A nanobody against a Bacillales HTH cro/C1-type protein

The starting design was a 123-residue nanobody that sat with all three of its binding loops, CDR1 to CDR3, against a largely helical surface of an HTH cro/C1-type domain-containing protein from Bacillales. Every structure and outcome described here came from computation rather than measurement.

The target, possibly one domain of the full protein: MDKEIIKFIRKNYNLSQREFAKMINCSFSLVALIEIGKRNVSDNIEKKIKNAFGLEAQDIESITSIIKEIGRGMPPFS

The starting binder: QVQLQESGGGLVQPGGSLRLSCAASGFTSILSIDNWVRQAPGEGREWVSSILGNGDFTYYADSVKGRFTIARDNVKNTLYLLMDSLKSDDTAVYYCARYEILIGESEPIMVSWGQGTQVTVSS

Residues are numbered sequentially along each chain, without an antibody scheme. In CDR1, Ile30, Leu31 and Ser32 gathered around the target's Asn12 and Tyr13, while Ile33 bridged its Phe8, Ile66 and Ile70. CDR2 lay along target residues Lys7, Phe8 and Lys11 and also reached Asn14 and Ile70. CDR3 covered the stretch of target from Leu55 to Ile66 and met its tail at Pro76 and Phe77. This design was the first lead, and each step was made from, and compared with, the lead of the moment.

The first step combined S32Y and F57I, and the variant outperformed the starting design in predicted binding, becoming the current lead. Tyr32 kept the backbone hydrogen bond to the target's Asn12, and Ile57 rested against the target's Lys7 as phenylalanine had. Elsewhere, the backbone of binder Ile30 gained a hydrogen bond to Asn12, and binder Tyr59 reached target Gly71. Since the changes came together, neither could be credited alone.

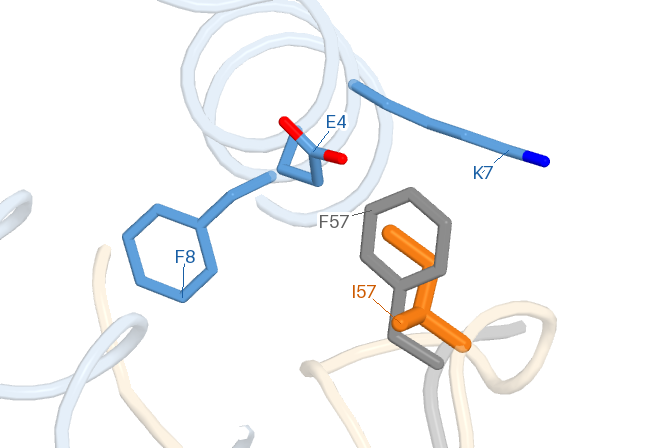
F57I beside target Glu4, Lys7 and Phe8, with the old side chain in gray, the new one in orange and the target's residues in blue. Only one of the repeated predictions is pictured each time, with dashes for its possible hydrogen bonds; the text counts only contacts that most of the models share.

Y59V seemed to leave predicted affinity intact, and the lead stayed as it was. The tyrosine had covered the target's Ile70 and Gly71, whereas valine touched only Ile70. A small nonpolar contact with that isoleucine was apparently enough.

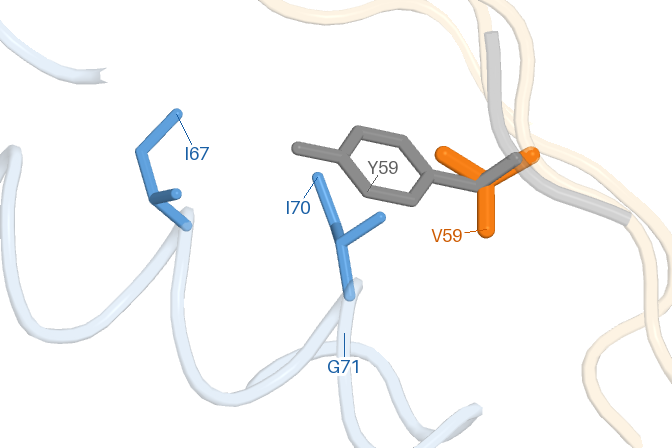
Y59V beside target Ile67, Ile70 and Gly71.

N54K was worth a look, because it greatly improved modelled binding and gave a new lead. The asparagine had hydrogen-bonded to the target's Asn14 and to the backbone of its Lys11. Lysine gave up those bonds, lay against target Asn12 and bonded to it through its own backbone. Binder Ile30 also settled against Asn12, while binder Leu31 reached target Ile9 and binder Asn35 met target Phe77. The lysine made no salt bridge, so the gain plausibly came from a closer fit around Asn12.

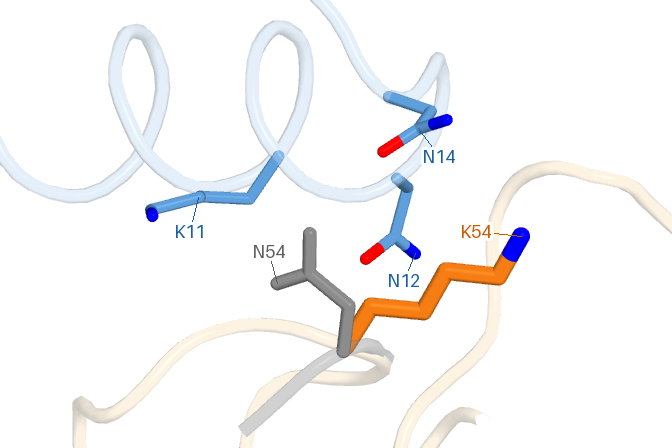
N54K beside target Lys11, Asn12 and Asn14.

I30P gave what was likely a poorer binder than the current lead, according to the prediction, and was set aside. Proline stayed against the target's Tyr13 but lost both the packing and the backbone hydrogen bond that isoleucine had made with Asn12. The bond from binder Lys54 to that residue went too. Proline has no amide hydrogen and restricts the backbone, either of which could have unsettled this part of the loop.

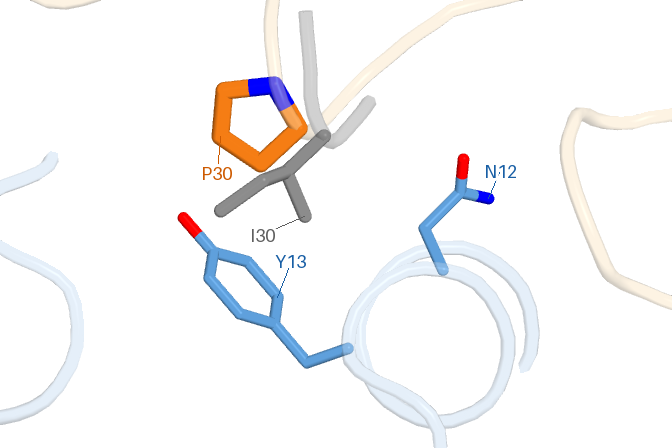
I30P beside target Asn12 and Tyr13.

When L31W and I33L were introduced together, binding was predicted to weaken sharply, and the lead stood. Trp31 kept the leucine's partners and extended to the target's Leu55 and Ile63, while Leu33 lost touch with target Phe8. Around target Asn12, binder Ile30 lost its packing and binder Tyr32 its hydrogen bond. The wider reach of the indole may have come at the expense of its neighbours, though this step could not separate the two changes.

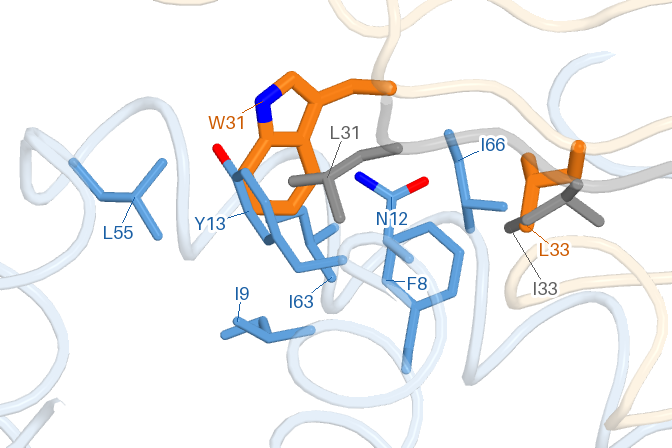
L31W and I33L among target Phe8, Ile9, Asn12, Tyr13, Leu55, Ile63 and Ile66.

Computed affinity following I57V was maintained relative to the current lead, which kept its isoleucine. Ile57 had leaned on the target's Glu4 and Lys7, and valine, one carbon shorter, only grazed them. Close packing against these flexible, charged side chains seemed to contribute little.

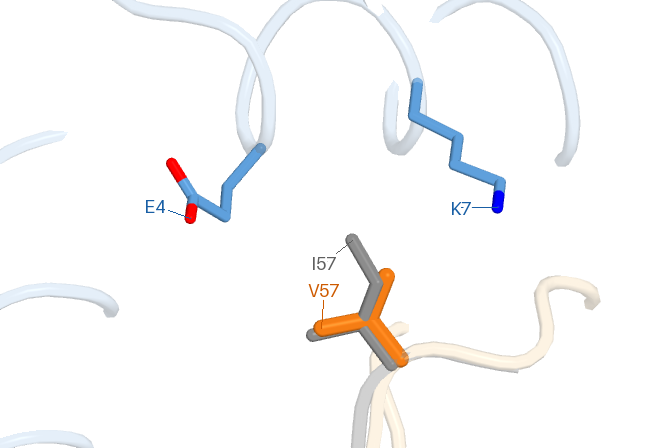
I57V beside target Glu4 and Lys7.

The Y59N variant fell far short of the current lead in predicted binding. Asparagine still touched the target's Ile70 and added a hydrogen bond to its backbone, but no longer reached Gly71. Binder Tyr32 also lost its bond to target Asn12. Valine had given up Gly71 without harm, so the likelier cause was a polar amide beside a hydrophobic side chain, where a new hydrogen bond may not repay the cost of shedding water.

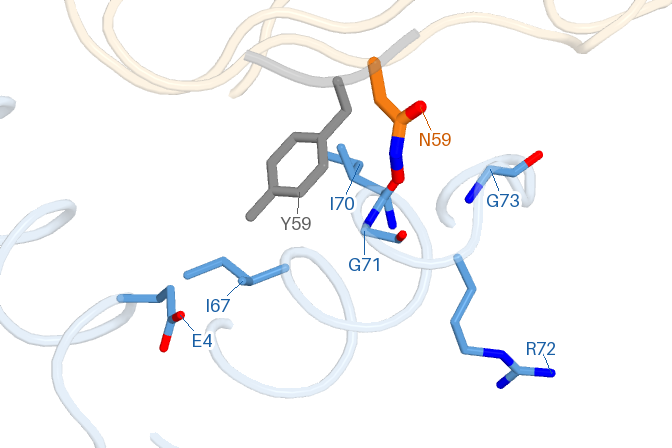
Y59N with target residues including Ile67, Ile70 and Gly71.

I33L on its own appeared to diminish computed affinity and was not kept. Leucine held the target's Ile66 and Ile70 but again let go of Phe8, and binder Ile30 came away from target Asn12. The branching of isoleucine, closer to the backbone, apparently suited this space better. The loss was smaller than that of the pair with L31W, implying that tryptophan had added a cost of its own.

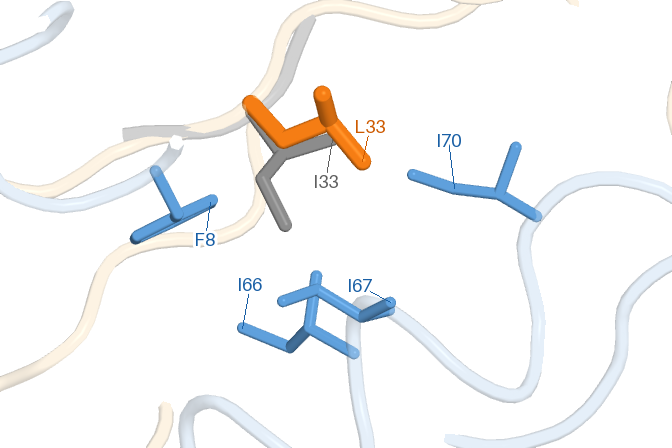
I33L among target Phe8, Ile66, Ile67 and Ile70.

L31Y was worth a look, because it severely impaired modelled binding, leaving the lead unchanged. Tyrosine retained the leucine's contacts, reached the target's Leu55 and hydrogen-bonded to its Tyr13. Yet the backbones of binder Ile30 and Lys54 both lost their bonds to target Asn12. As with tryptophan, a large ring seemed to gain contacts for itself while displacing the residues around it.

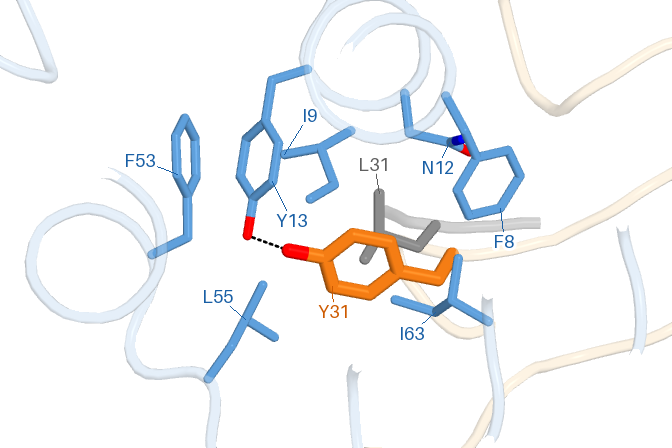
L31Y among target residues including Phe8, Ile9, Asn12, Tyr13 and Leu55.

Y99I gave what the prediction rated a better binder than the current lead, and it was carried forward. Isoleucine touched the same target residues as tyrosine, namely Ile66, Pro76 and Phe77. It gave up a hydrogen bond to the Pro76 backbone, and binder Trp47 lost contact with Phe77. A compact aliphatic side chain may have suited this nonpolar corner, but the contacts alone did not explain the gain.

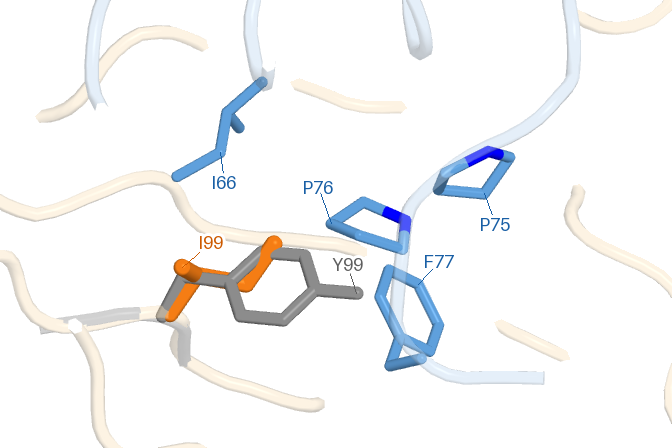
Y99I beside target Ile66, Pro75, Pro76 and Phe77.

When I30P and L52I were introduced together, binding was predicted to weaken greatly, and neither was kept. Proline again lost the target's Asn12, as did binder Lys54. Ile52 stayed on target Phe8 but lacked the leucine's contact with target Ile67. The fall was larger than for proline alone, which cast suspicion on L52I, although the lead had since changed and L52I was not tested separately.

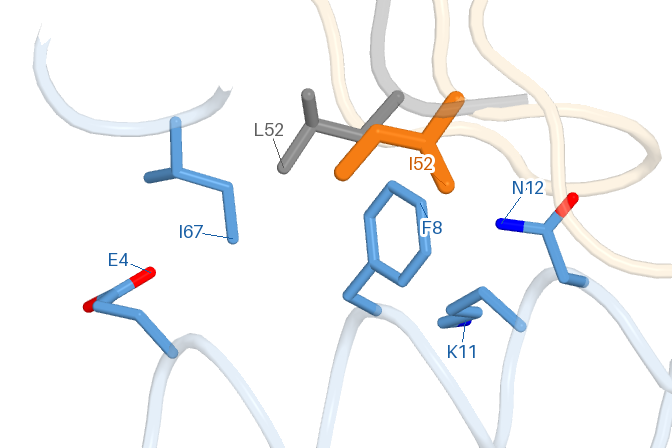
L52I among target Glu4, Phe8, Lys11, Asn12 and Ile67.

Computed affinity following L102G decreased steeply from that of the current lead, which was retained. Leucine and glycine alike only brushed the target's Asp59. Binder Ile101 and Ile109 actually gained contacts, while binder Ile30 lost its packing against target Asn12. These shifts offered no clear explanation. Glycine may have made CDR3 too flexible, or removed a side chain that supported the loop.

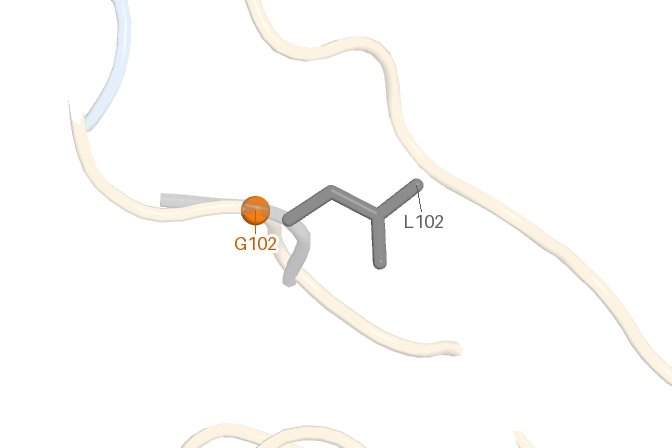
L102G, with no target residue near enough to be drawn.

The variant with I30P and I101V underperformed the current lead in predicted binding and was dropped. Val101 preserved the isoleucine's contact with the target's Ile63, while Pro30 once more lost hold of target Asn12. The result resembled that of proline alone, leaving no clear evidence for or against the valine.

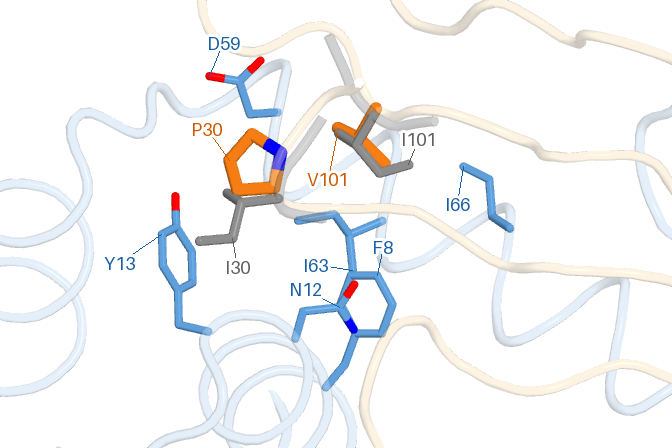
I30P and I101V with target Phe8, Asn12, Tyr13, Asp59, Ile63 and Ile66.

K54S seemed to diminish predicted affinity greatly, so lysine remained. Serine lost both the packing and the backbone bond to the target's Asn12 and scarcely reached its Lys11. Binder Ile30 and Leu31 also surrendered the contacts they had gained when lysine arrived. Like the original asparagine, serine was probably too short to support that arrangement.

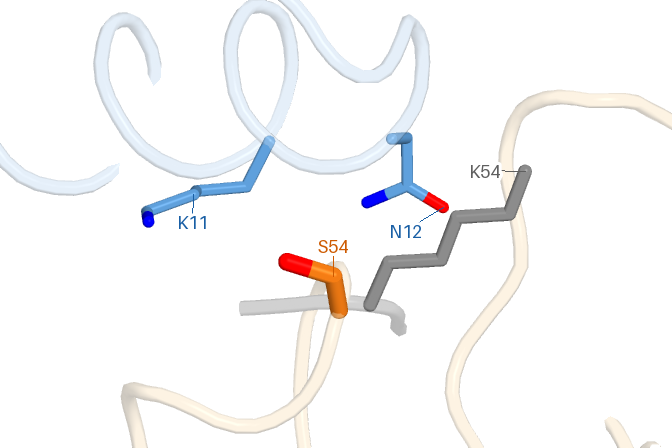
K54S beside target Lys11 and Asn12.

K54R merited attention, because it impaired modelled binding despite conserving the charge, and the lead again stood. Arginine still lay against the target's Asn12, which may explain why it cost less than serine, but the backbone hydrogen bond was gone. Length and positive charge were evidently insufficient, and the slimmer tip of lysine may have fitted better than the broad guanidinium group.

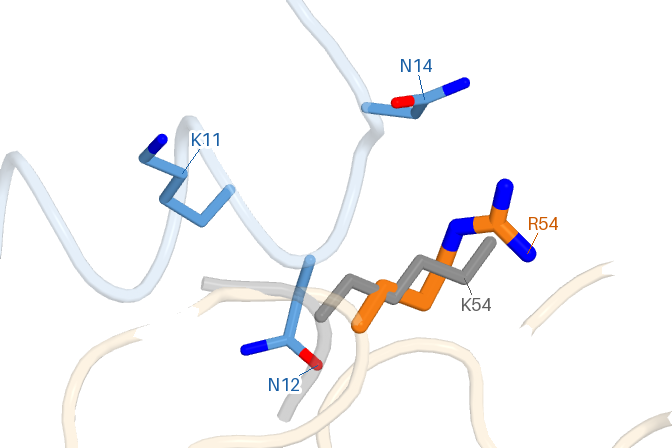
K54R beside target Lys11, Asn12 and Asn14.

Y32L gave what was expected to be a far poorer binder than the current lead and was not adopted. Leucine only skimmed the target's Phe8 and Asn12, and the backbone bonds to Asn12 from binder positions 30, 32 and 54 all disappeared. Both serine and tyrosine had supported the bond at position 32, so size alone was an unlikely cause. Leucine perhaps altered how the loop presented its backbone.

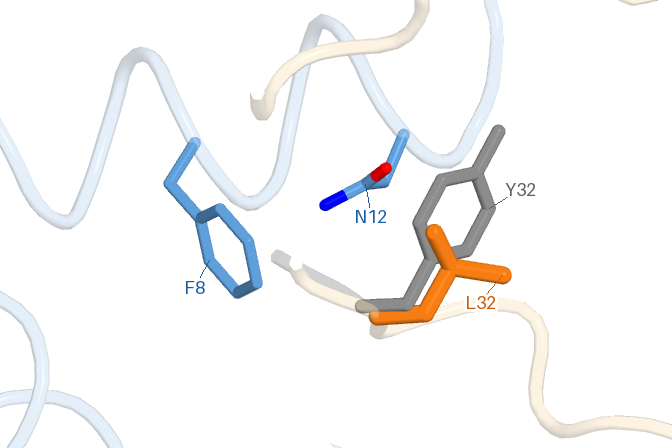
Y32L beside target Phe8 and Asn12.

When L31I was introduced, binding was predicted to weaken sharply, and leucine was retained. Isoleucine kept the target's Phe8, Asn12 and Tyr13 but missed its Ile9, and binder Ile30 and Lys54 lost their bonds to Asn12. With an isomer faring as badly as the larger tyrosine, this site appeared to select for shape as well as hydrophobicity.

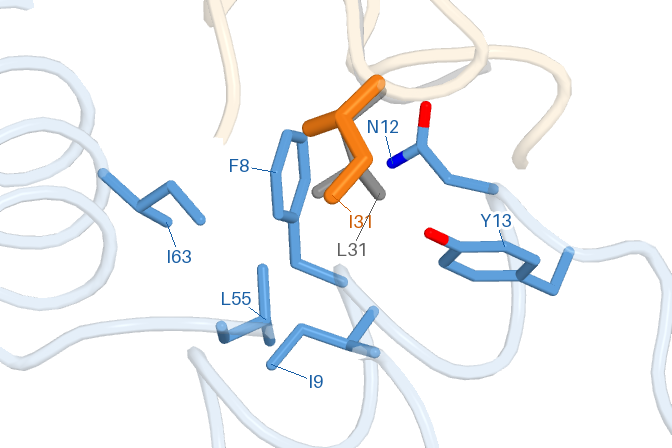
L31I among target Phe8, Ile9, Asn12, Tyr13, Leu55 and Ile63.

The best design of the series carried S32Y, N54K, F57I and Y99I. It ranked far above the start in predicted binding, and its interface was modelled with confidence.

Its sequence was: QVQLQESGGGLVQPGGSLRLSCAASGFTSILYIDNWVRQAPGEGREWVSSILGKGDITYYADSVKGRFTIARDNVKNTLYLLMDSLKSDDTAVYYCARIEILIGESEPIMVSWGQGTQVTVSS

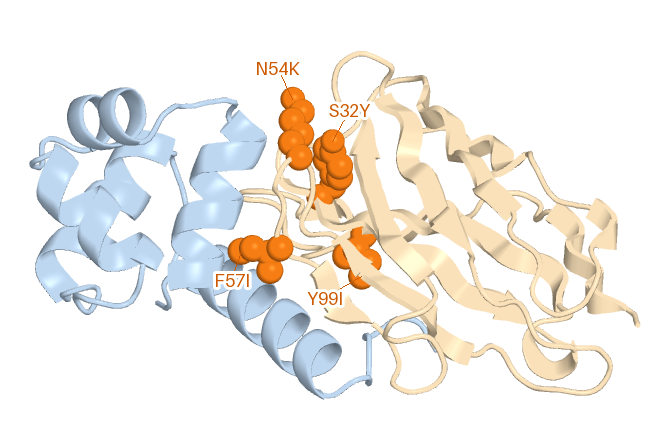
The whole final complex, with the target in pale blue, the binder in pale orange and the side chains that differ from the start as orange spheres.

Above all, the predictions favored a binder that surrounded the target's Asn12 with backbone hydrogen bonds from binder positions 30, 32 and 54. These were best served by isoleucine, tyrosine and lysine respectively, although the tyrosine entered only alongside another change. Next to them, the models preferred aliphatic side chains of a particular shape: Leu31 against the target's Phe8, Ile9 and Tyr13, and Ile33 between its Phe8 and Ile70. Toward the target's Ile66, Pro76 and Phe77, isoleucine did better than tyrosine at binder position 99. Binder position 59 accepted tyrosine or valine, and position 57 isoleucine or valine.

The predictions disfavored, in the binder, proline at 30, aromatic rings or isoleucine at 31, leucine at 32 or 33, short polar residues or arginine at 54, asparagine at 59 and glycine at 102. Added contacts were no assurance of progress, since a salt bridge from binder Asp56 to target Lys11 turned up repeatedly in variants that ranked lower. What the models rewarded was well-fitted nonpolar packing that left the hydrogen bonds around the target's Asn12 in place.